Client: The target is the chemotaxis protein CheW from Paenibacillus.

Target sequence: MQQTSNQYVEIGLGNDRFALPIQEIHEIIKMQPIIEIPNTPTSLLGVINLRGNVIPIVNIHSYLGMPKVPDTKMNRIIIVNYEQSMVGIVADQVIQVTSYSQIEPLPYGEQHHDGRHANHVANVQGVLINIISMDQIL

Starting minibinder: DDYMLHAAPVNGDNLKFLVILQEGDDEVIVVLQVNGNKSTAEEVLERILEKMKEHGVEDAEAYREEIREGVERHLEKFRASQ

A model of the two together, with the target as the first chain:
């Protein structure tokens, strides 16, 4: 049977919900110390060592213009696969795994001026959830 | 007291499992990708339990039968859809 819908992991960033395609997710782990690298852009929080693999952790809040909220025990590092590499982000929480019945393109000018962010949104009974992909961020 | 198991087809013959466990104030999330056509339910079950132990679940064996049932259901559904 052909797949016309994909499952997503819903995450919290600030006071908003975002969704990542489950296909892109390699692993979800609890917070561990992120090793800062001097003289790097603020778009990079640092790196972690995951079982011998050095994985860069991107500052997704800054990139999306979201406020950074205080850390809690619900924070998770989400490791995603991207072009044969692994990249991580810090989610404020993981909310749920779900499928969306309505996924629509956003009007281009109503999102981010440069168009480098999510181009699709899920509509769940009037609640809009931005669908993001790491290839849009990198 | 809360346990959820999800599975989604991904590229090729792969099936990705995601298990969410709420244990008191702690939430443990396990992600495992397998070949959905070649892997047996027992192989997938054991790998999920192993990952649960790695993520700090003290009594992962308590979930064995629930996870087995979910894995069997999702593998069957995946194969029927191919």
């Amino acid at each position: 049977m052909q797949q016309t819908s994909n499952q997503y992991v819903e995450i919290g960033l600030g006071n908003d919900r975002f969704a990542l395609p489950i296909q892109e997710i390699h692993e979800i782990i609890k917070m561990q110390p992120i090793i800062e690298i001097p003289n790097t852009p603020t778009s990079l929080l640092g790196v972690i060592n995951l079982r011998g693999n050095v994985i860069p952790i991107v500052n997704i809040h800054s990139y999306l213009g979201m406020p950074k909220v205080p850390d809690t025990k619900m924070n998770r590092i989400i490791i995603v696969n991207y072009e044969q590499s692994m990249v991580g982000i810090v989610a404020d929480q993981v909310i749920q795994v779900t499928s969306y019945s309505q996924i629509e393109p956003l009007p281009y000018g109503e999102q981010h001026h440069d168009g480098r962010h999510a181009n699709h949104v899920a509509n769940v009974q009037g609640v809009l959830i931005n669908i993001i992909s790491m290839d849009q961020i990198l | 007291d809360d346990y959820m198991l999800h599975a989604a087809p991904v590229n090729g013959d792969n099936l990705k499992f995601l298990v969410i466990l709420q244990e008191g104030d702690d939430e443990v999330i396990v992600v495992l990708q397998v070949n959905g056509n070649k892997s047996t339910a027992e192989e997938v079950l054991e790998r999920i339990l192993e990952k649960m132990k790695e993520h700090g679940v003290e009594d992962a064996e308590a979930y064995r039968e629930e996870i087995r049932e979910g894995v069997e259901r999702h593998l069957e559904k995946f194969r029927a859809s191919q």

Consultant: Every structure and outcome here is a prediction, with no measured affinity behind it.

Client: Ala8, on the binder's first strand, rests against the target's Ile22. Where does A8G stand relative to the starting design, our baseline?

Consultant: Behind it in predicted binding. Gly8 loses the packing on Ile22 and only grazes the target's Gln7. Removing the methyl group probably costs a small hydrophobic contact, and glycine's flexibility may also loosen the strand.

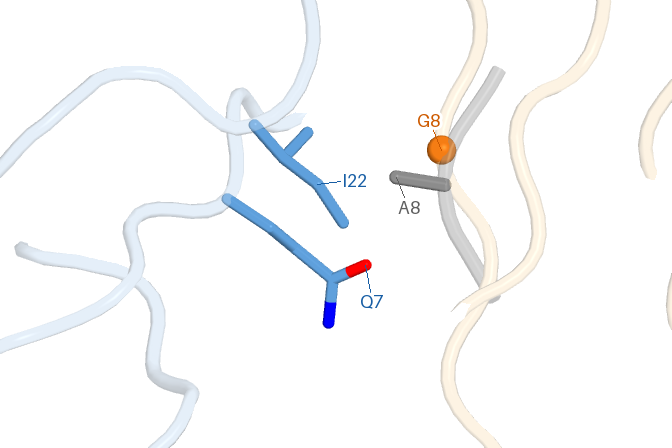
A8G beside the target's Gln7 and Ile22, with the old side chain gray, the new one orange and target residues blue. Here and below, any dashes link polar atoms that lie close in one sampled model; the discussion ignores those that don't recur across predictions.

Client: Asp26, on the binder's third strand, forms a salt bridge with Lys30 in a target loop. How does the D26S mutant bind compared with the baseline?

Consultant: More weakly, the prediction says. Ser26 just brushes the target's Lys30 and Arg76. Serine is polar but neutral, so the likely cost is the loss of a negative charge beside two positive side chains.

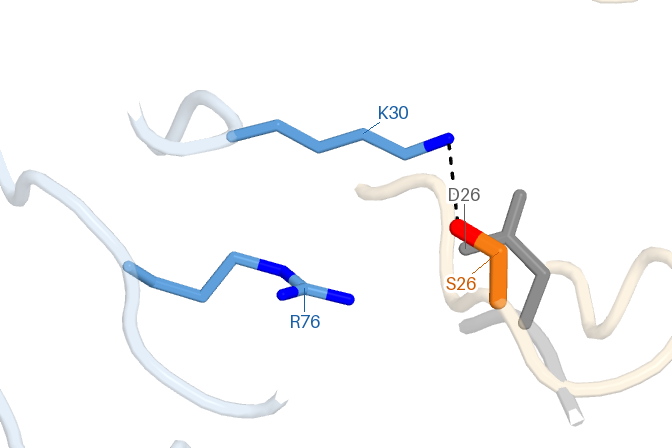
D26S with the target's Lys30 and Arg76.

Client: Next door, the binder's Glu27 makes a backbone hydrogen bond to Arg76 on a target strand. Does E27P reduce binding?

Consultant: Yes, predicted binding falls, although Pro27 keeps that hydrogen bond. The substitution removes another negative charge near Arg76, which may matter, and proline's ring is generally awkward in a strand.

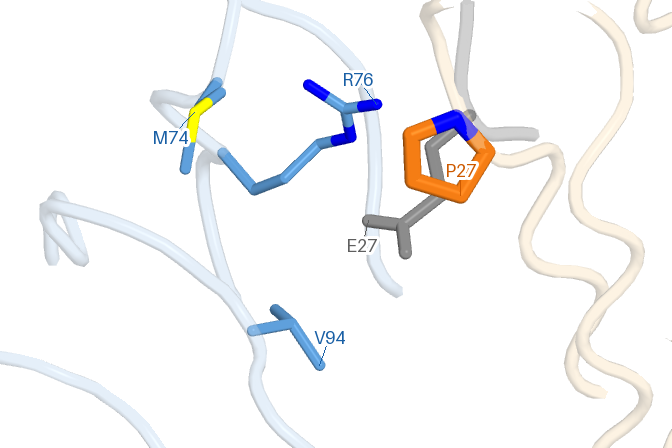
E27P with the target's Met74, Arg76 and Val94.

Client: Met4, on the binder's first strand, has no lasting contact with the target. Is M4E expected to keep, gain or lose binding?

Consultant: It is likely to gain binding. Glu4 has no lasting contact either, so the contacts don't explain the result. A charged side chain may suit this position better than a hydrophobic one, but that is a guess. M4E is carried forward as the baseline.

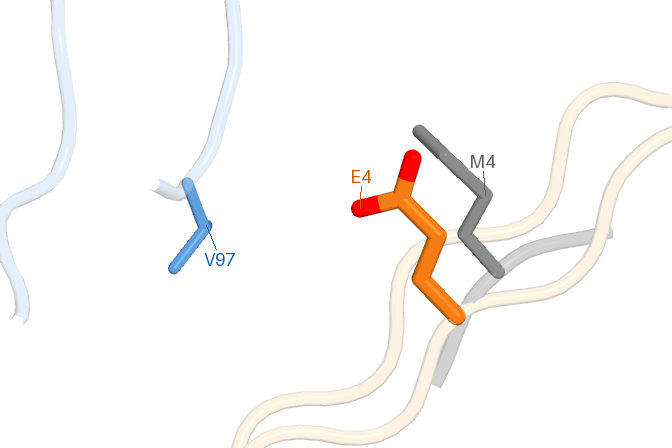
M4E with the target's Val97.

Client: Back to the binder's Glu27 and its backbone bond to the target's Arg76. Where does E27F stand?

Consultant: Far behind the baseline, as modelled. Phe27 keeps the bond and even adds packing against the target's Val94, so an extra contact is no guarantee of improvement. Both proline and phenylalanine give up the negative charge, which suggests that it is valuable near Arg76. The bulky ring may bring a further penalty.

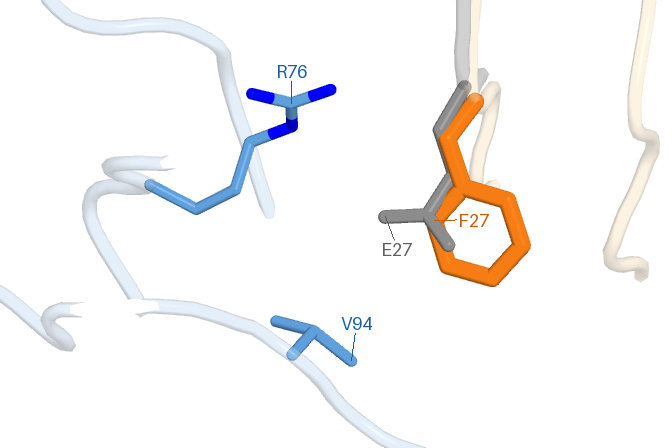
E27F with the target's Arg76 and Val94.

Client: Lys16, on the binder's second strand, hydrogen-bonds to the backbone of the target's Gln23 and Ile25 and also lies against Ile25. How does K16D compare?

Consultant: It is predicted to bind much more weakly. The complex has no reliable arrangement, so I can't describe contacts for Asp16. Lysine's long side chain can bring a positive amino group to backbone carbonyl oxygens. Aspartate is short, negative and unable to donate those bonds, which probably removes an anchor.

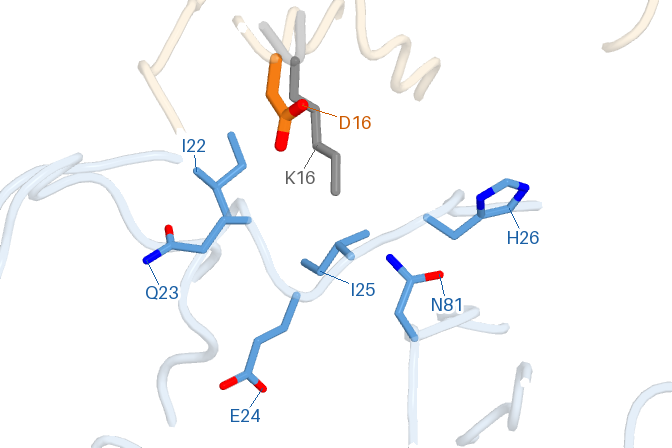
K16D with target residues including Ile22, Gln23, Glu24 and Ile25.

Client: In the current baseline, the binder's Ala8 lightly touches the target's Gln7, Ile22 and Gln23. Does A8Y reduce binding?

Consultant: Yes, the computed loss is large. The mutant's placement on the target is too uncertain to assign contacts to Tyr8. Light contact need not mean spare room, and an aromatic ring may simply be too big for this spot.

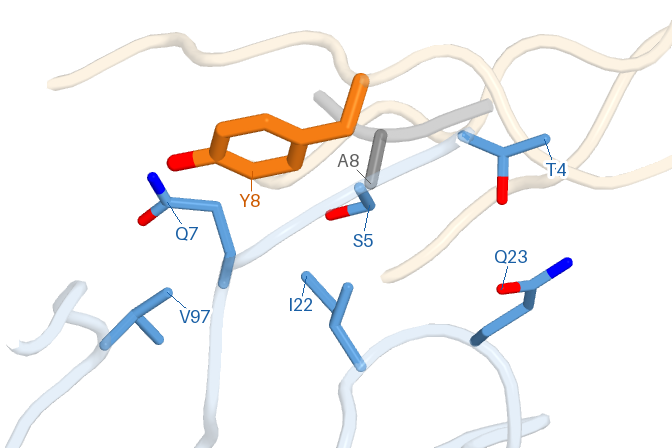
A8Y with target residues including Gln7, Ile22 and Gln23.

Client: Leu5, on the binder's first strand, makes no persistent contact with the target. Should L5M keep, gain or lose binding?

Consultant: A gain is expected. Met5 makes no persistent contact either, leaving the improvement unexplained at the interface. The more flexible hydrophobic side chain might settle better within the binder itself. The baseline now carries M4E+L5M.

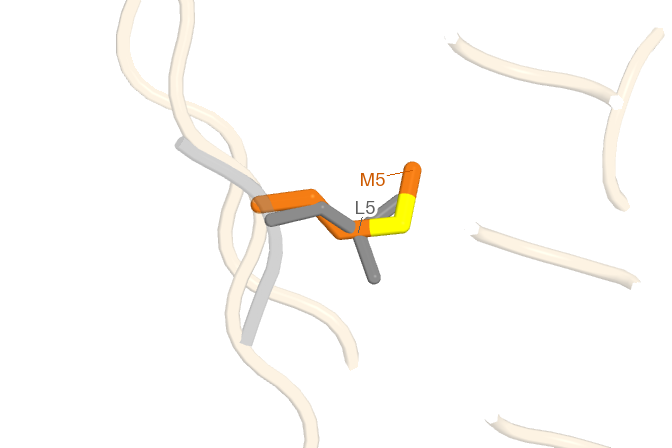
L5M, with no target residue near enough to be drawn.

Client: Ile29, on the binder's third strand, sits against Ile28 and Val94 on the target's strands. Where does I29V stand?

Consultant: The prediction puts it behind the baseline. Val29 still meets Ile28 but no longer reaches Val94. Both side chains are branched, hydrophobic and comfortable in a strand, so isoleucine's extra carbon is probably what lets it span this nonpolar patch.

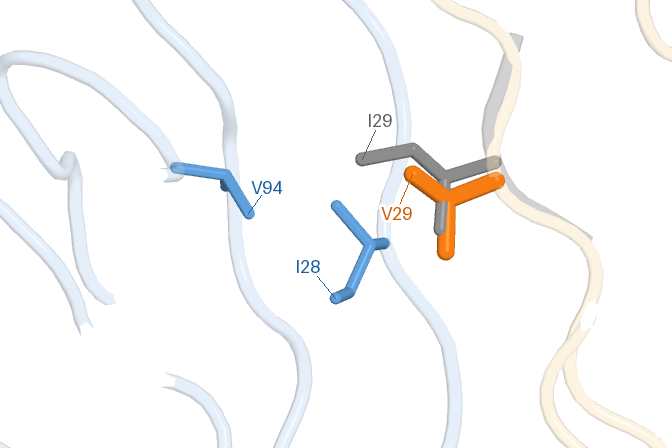
I29V with the target's Ile28 and Val94.

Client: Ser81, in the binder's second helix, has no regular contact with the target. How does S81A bind by comparison?

Consultant: About as well as the baseline, in the model. Ala81 also forms no regular contact. Alanine generally favors helices, but this close to the chain's end that probably counts for little. The baseline keeps serine.

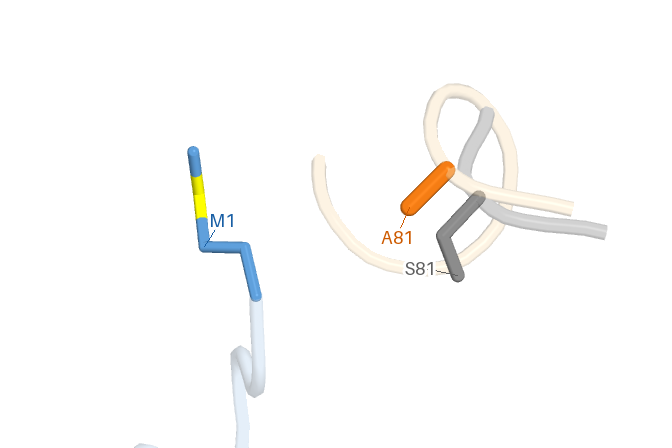
S81A with the target's Met1.

Client: Ile20, on the binder's second strand, only skims the target's Val97. Does I20V reduce binding?

Consultant: No, predicted binding holds at about the same level, and Ile20 stays in the baseline. Val20 skims Val97 in the same way. The same shortening is costly at position 29, where it removes a contact, but here the extra carbon seems to do little for the interface.

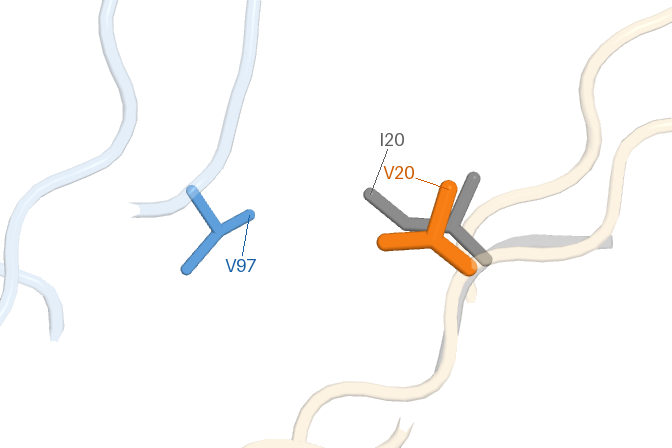
I20V with the target's Val97.

Client: Consider the binder's Ala8 again, in light contact with the target's Gln7, Ile22 and Gln23. Is A8W expected to keep, gain or lose binding?

Consultant: It is likely to lose a great deal. Trp8 presses against Ile22 and Gln23, and the binder shifts on the target. The binder's Val10 loses its packing on Gln23, while Lys16 loses both its packing on Ile22 and its hydrogen bond to the Gln23 backbone.

New contacts appear: Lys16 bonds to the backbone of the target's His26, Asp26 forms a salt bridge with the target's Lys73, and Glu27 rests on the target's Met74. They evidently don't compensate. The large ring appears to fit only by displacing the binder.

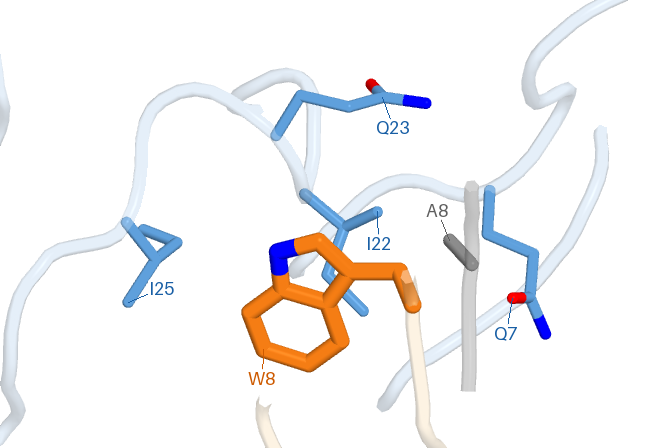
A8W with the target's Gln7, Ile22, Gln23 and Ile25.

Client: And A8L, replacing that same lightly touching alanine? Where does it stand?

Consultant: Far behind the baseline in predicted binding. Leu8 lies against the target's Ser5, Gln7 and Ile22. Leucine would normally be a good partner for isoleucine, so the trouble is more likely size than anything peculiar to aromatic rings.

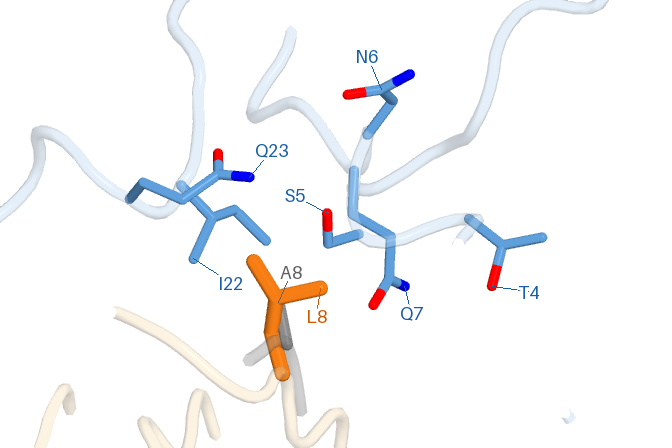
A8L with target residues including Ser5, Gln7 and Ile22.

Client: The binder's Lys16 now leans on the target's Ile22 and hydrogen-bonds to the backbone of Gln23 and Ile25. How does K16E compare?

Consultant: Its modelled binding is weaker. Glu16 makes only glancing contact with those three residues, and the hydrogen bonds are gone. Like aspartate, it offers negative charge where the target seems to want a donor. Its greater length may be why the loss is less severe than with K16D.

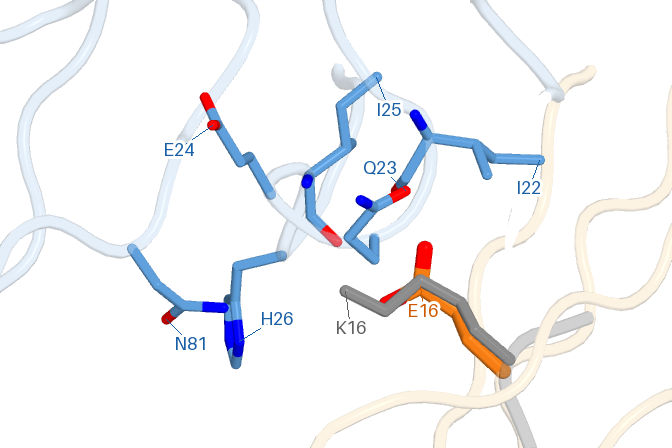
K16E with target residues including Ile22, Gln23, Glu24 and Ile25.

Client: Does A8R reduce binding, given the light contacts of the binder's Ala8 with the target's Gln7, Ile22 and Gln23?

Consultant: Yes, and by a lot, according to the prediction. Arg8 hydrogen-bonds to the target's Asn6 and lies along Gln7. The long side chain finds partners near the target's N-terminus, but these apparently don't repay the cost of fitting it in and losing the contact with Ile22.

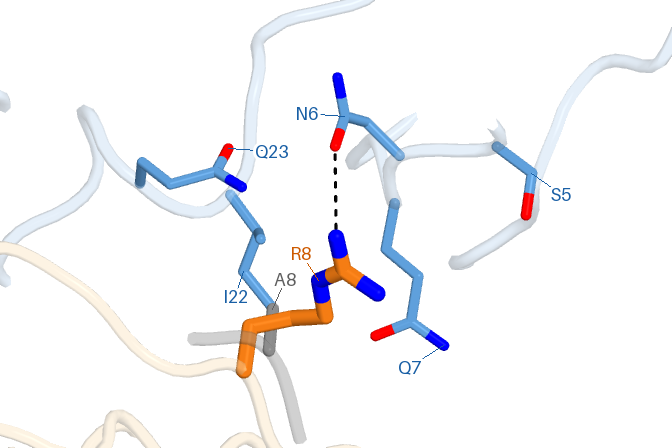
A8R with target residues including Asn6, Gln7 and Ile22.

Client: His6, on the binder's first strand, rests on the target's Val97. Should H6I keep, gain or lose binding?

Consultant: A large loss is expected. Ile6 contacts both Gln7 and Val97 of the target, and the binder's Ile20 now settles on Val97 too, but Lys16 loses its packing on the target's Ile22. Swapping a flat, polar ring for a branched hydrophobic group may disturb the seating of the neighboring strands.

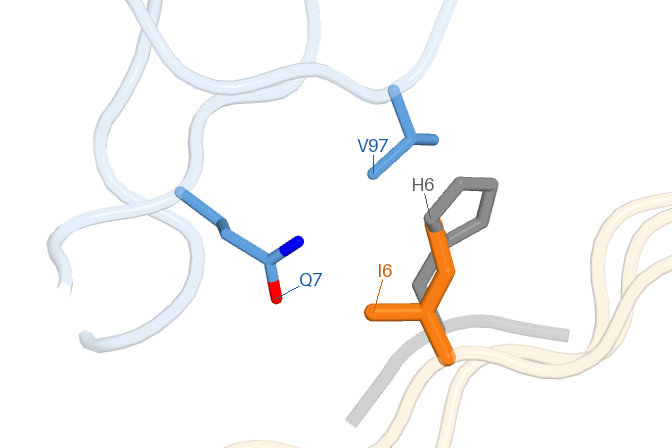
H6I with the target's Gln7 and Val97.

Client: Where does A8K stand, with lysine replacing the binder alanine that grazes the target's Gln7, Ile22 and Gln23?

Consultant: Far behind the baseline, as computed. Lys8 hydrogen-bonds to the target's Asn6 and to the backbone of Ser5. As with arginine, new polar bonds don't rescue it. Aromatic, aliphatic and positive replacements all do badly here, which points to their shared bulk as the cause.

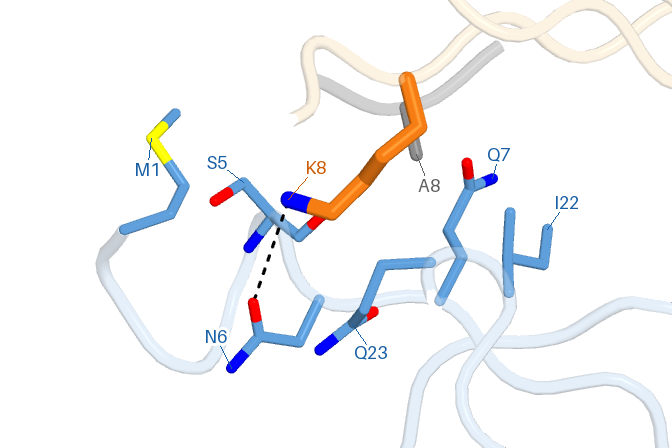
A8K with target residues including Ser5, Asn6 and Gln7.

Client: Return to the binder's His6, lying on the target's Val97. How does H6Y bind compared with the baseline?

Consultant: More weakly in the prediction, though the drop is smaller than with H6I. Tyr6 still rests on Val97, so the contacts don't account for the loss. A flat ring may preserve more of the fit than isoleucine does, with histidine's smaller size or its polarity suiting the site best.

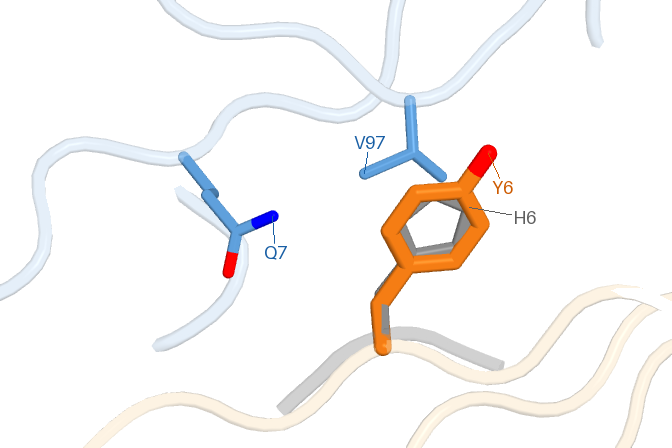
H6Y with the target's Gln7 and Val97.

Client: Which design comes out best overall?

Consultant: The M4E+L5M mutant, which has a confidently modelled interface and is predicted to bind far better than the starting design. Each substitution helps when added, though neither residue makes a lasting contact with the target.

Final sequence: DDYEMHAAPVNGDNLKFLVILQEGDDEVIVVLQVNGNKSTAEEVLERILEKMKEHGVEDAEAYREEIREGVERHLEKFRASQ

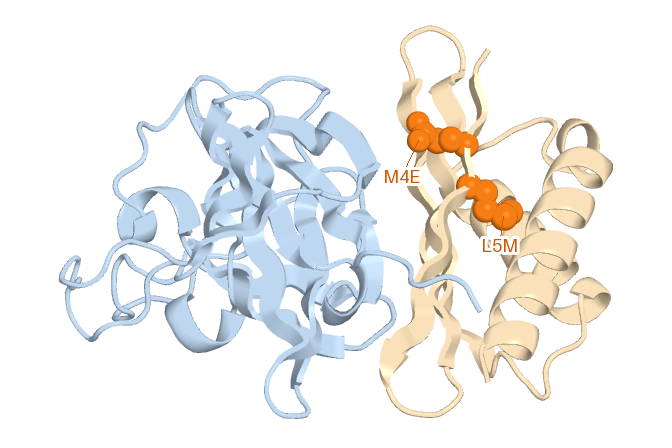
The whole final complex, with the target pale blue, the binder pale orange and the side chains that differ from the start as orange spheres.

Client: So what does this target want from a binder?

Consultant: The predictions favor a strand surface that combines closely fitted packing with a few well-placed charges. At binder position 16 they favor lysine, a long, positive donor that reaches the backbone of the target's Gln23 and Ile25. They favor acidic residues at 26 and 27: in the final model, Asp26 forms a salt bridge with the target's Lys30, and Glu27 has both a salt bridge and a backbone bond with Arg76.

For packing, they prefer isoleucine at 29 to span the target's Ile28 and Val94, histidine at 6 against Val97, and alanine at 8, where glycine seems too little and every larger residue tried too much. Glu4 and Met5 are favored for reasons that remain unclear, while positions 20 and 81 tolerate the conservative changes tried.

Other parts of the final interface are untested. The binder's Pro9 and Val10 meet the target's Gln23, Leu18 covers Ile22 and Val97, and Val31 rests on His26 and Glu27. The binder's Lys51 also sits near the target's Arg51, a possible repulsion.

The predictions argue against bulk at position 8, negative charge at 16, removing the acids at 26 or 27, shortening 29, and isoleucine or tyrosine at 6. Here, adding contacts is no substitute for preserving the existing fit.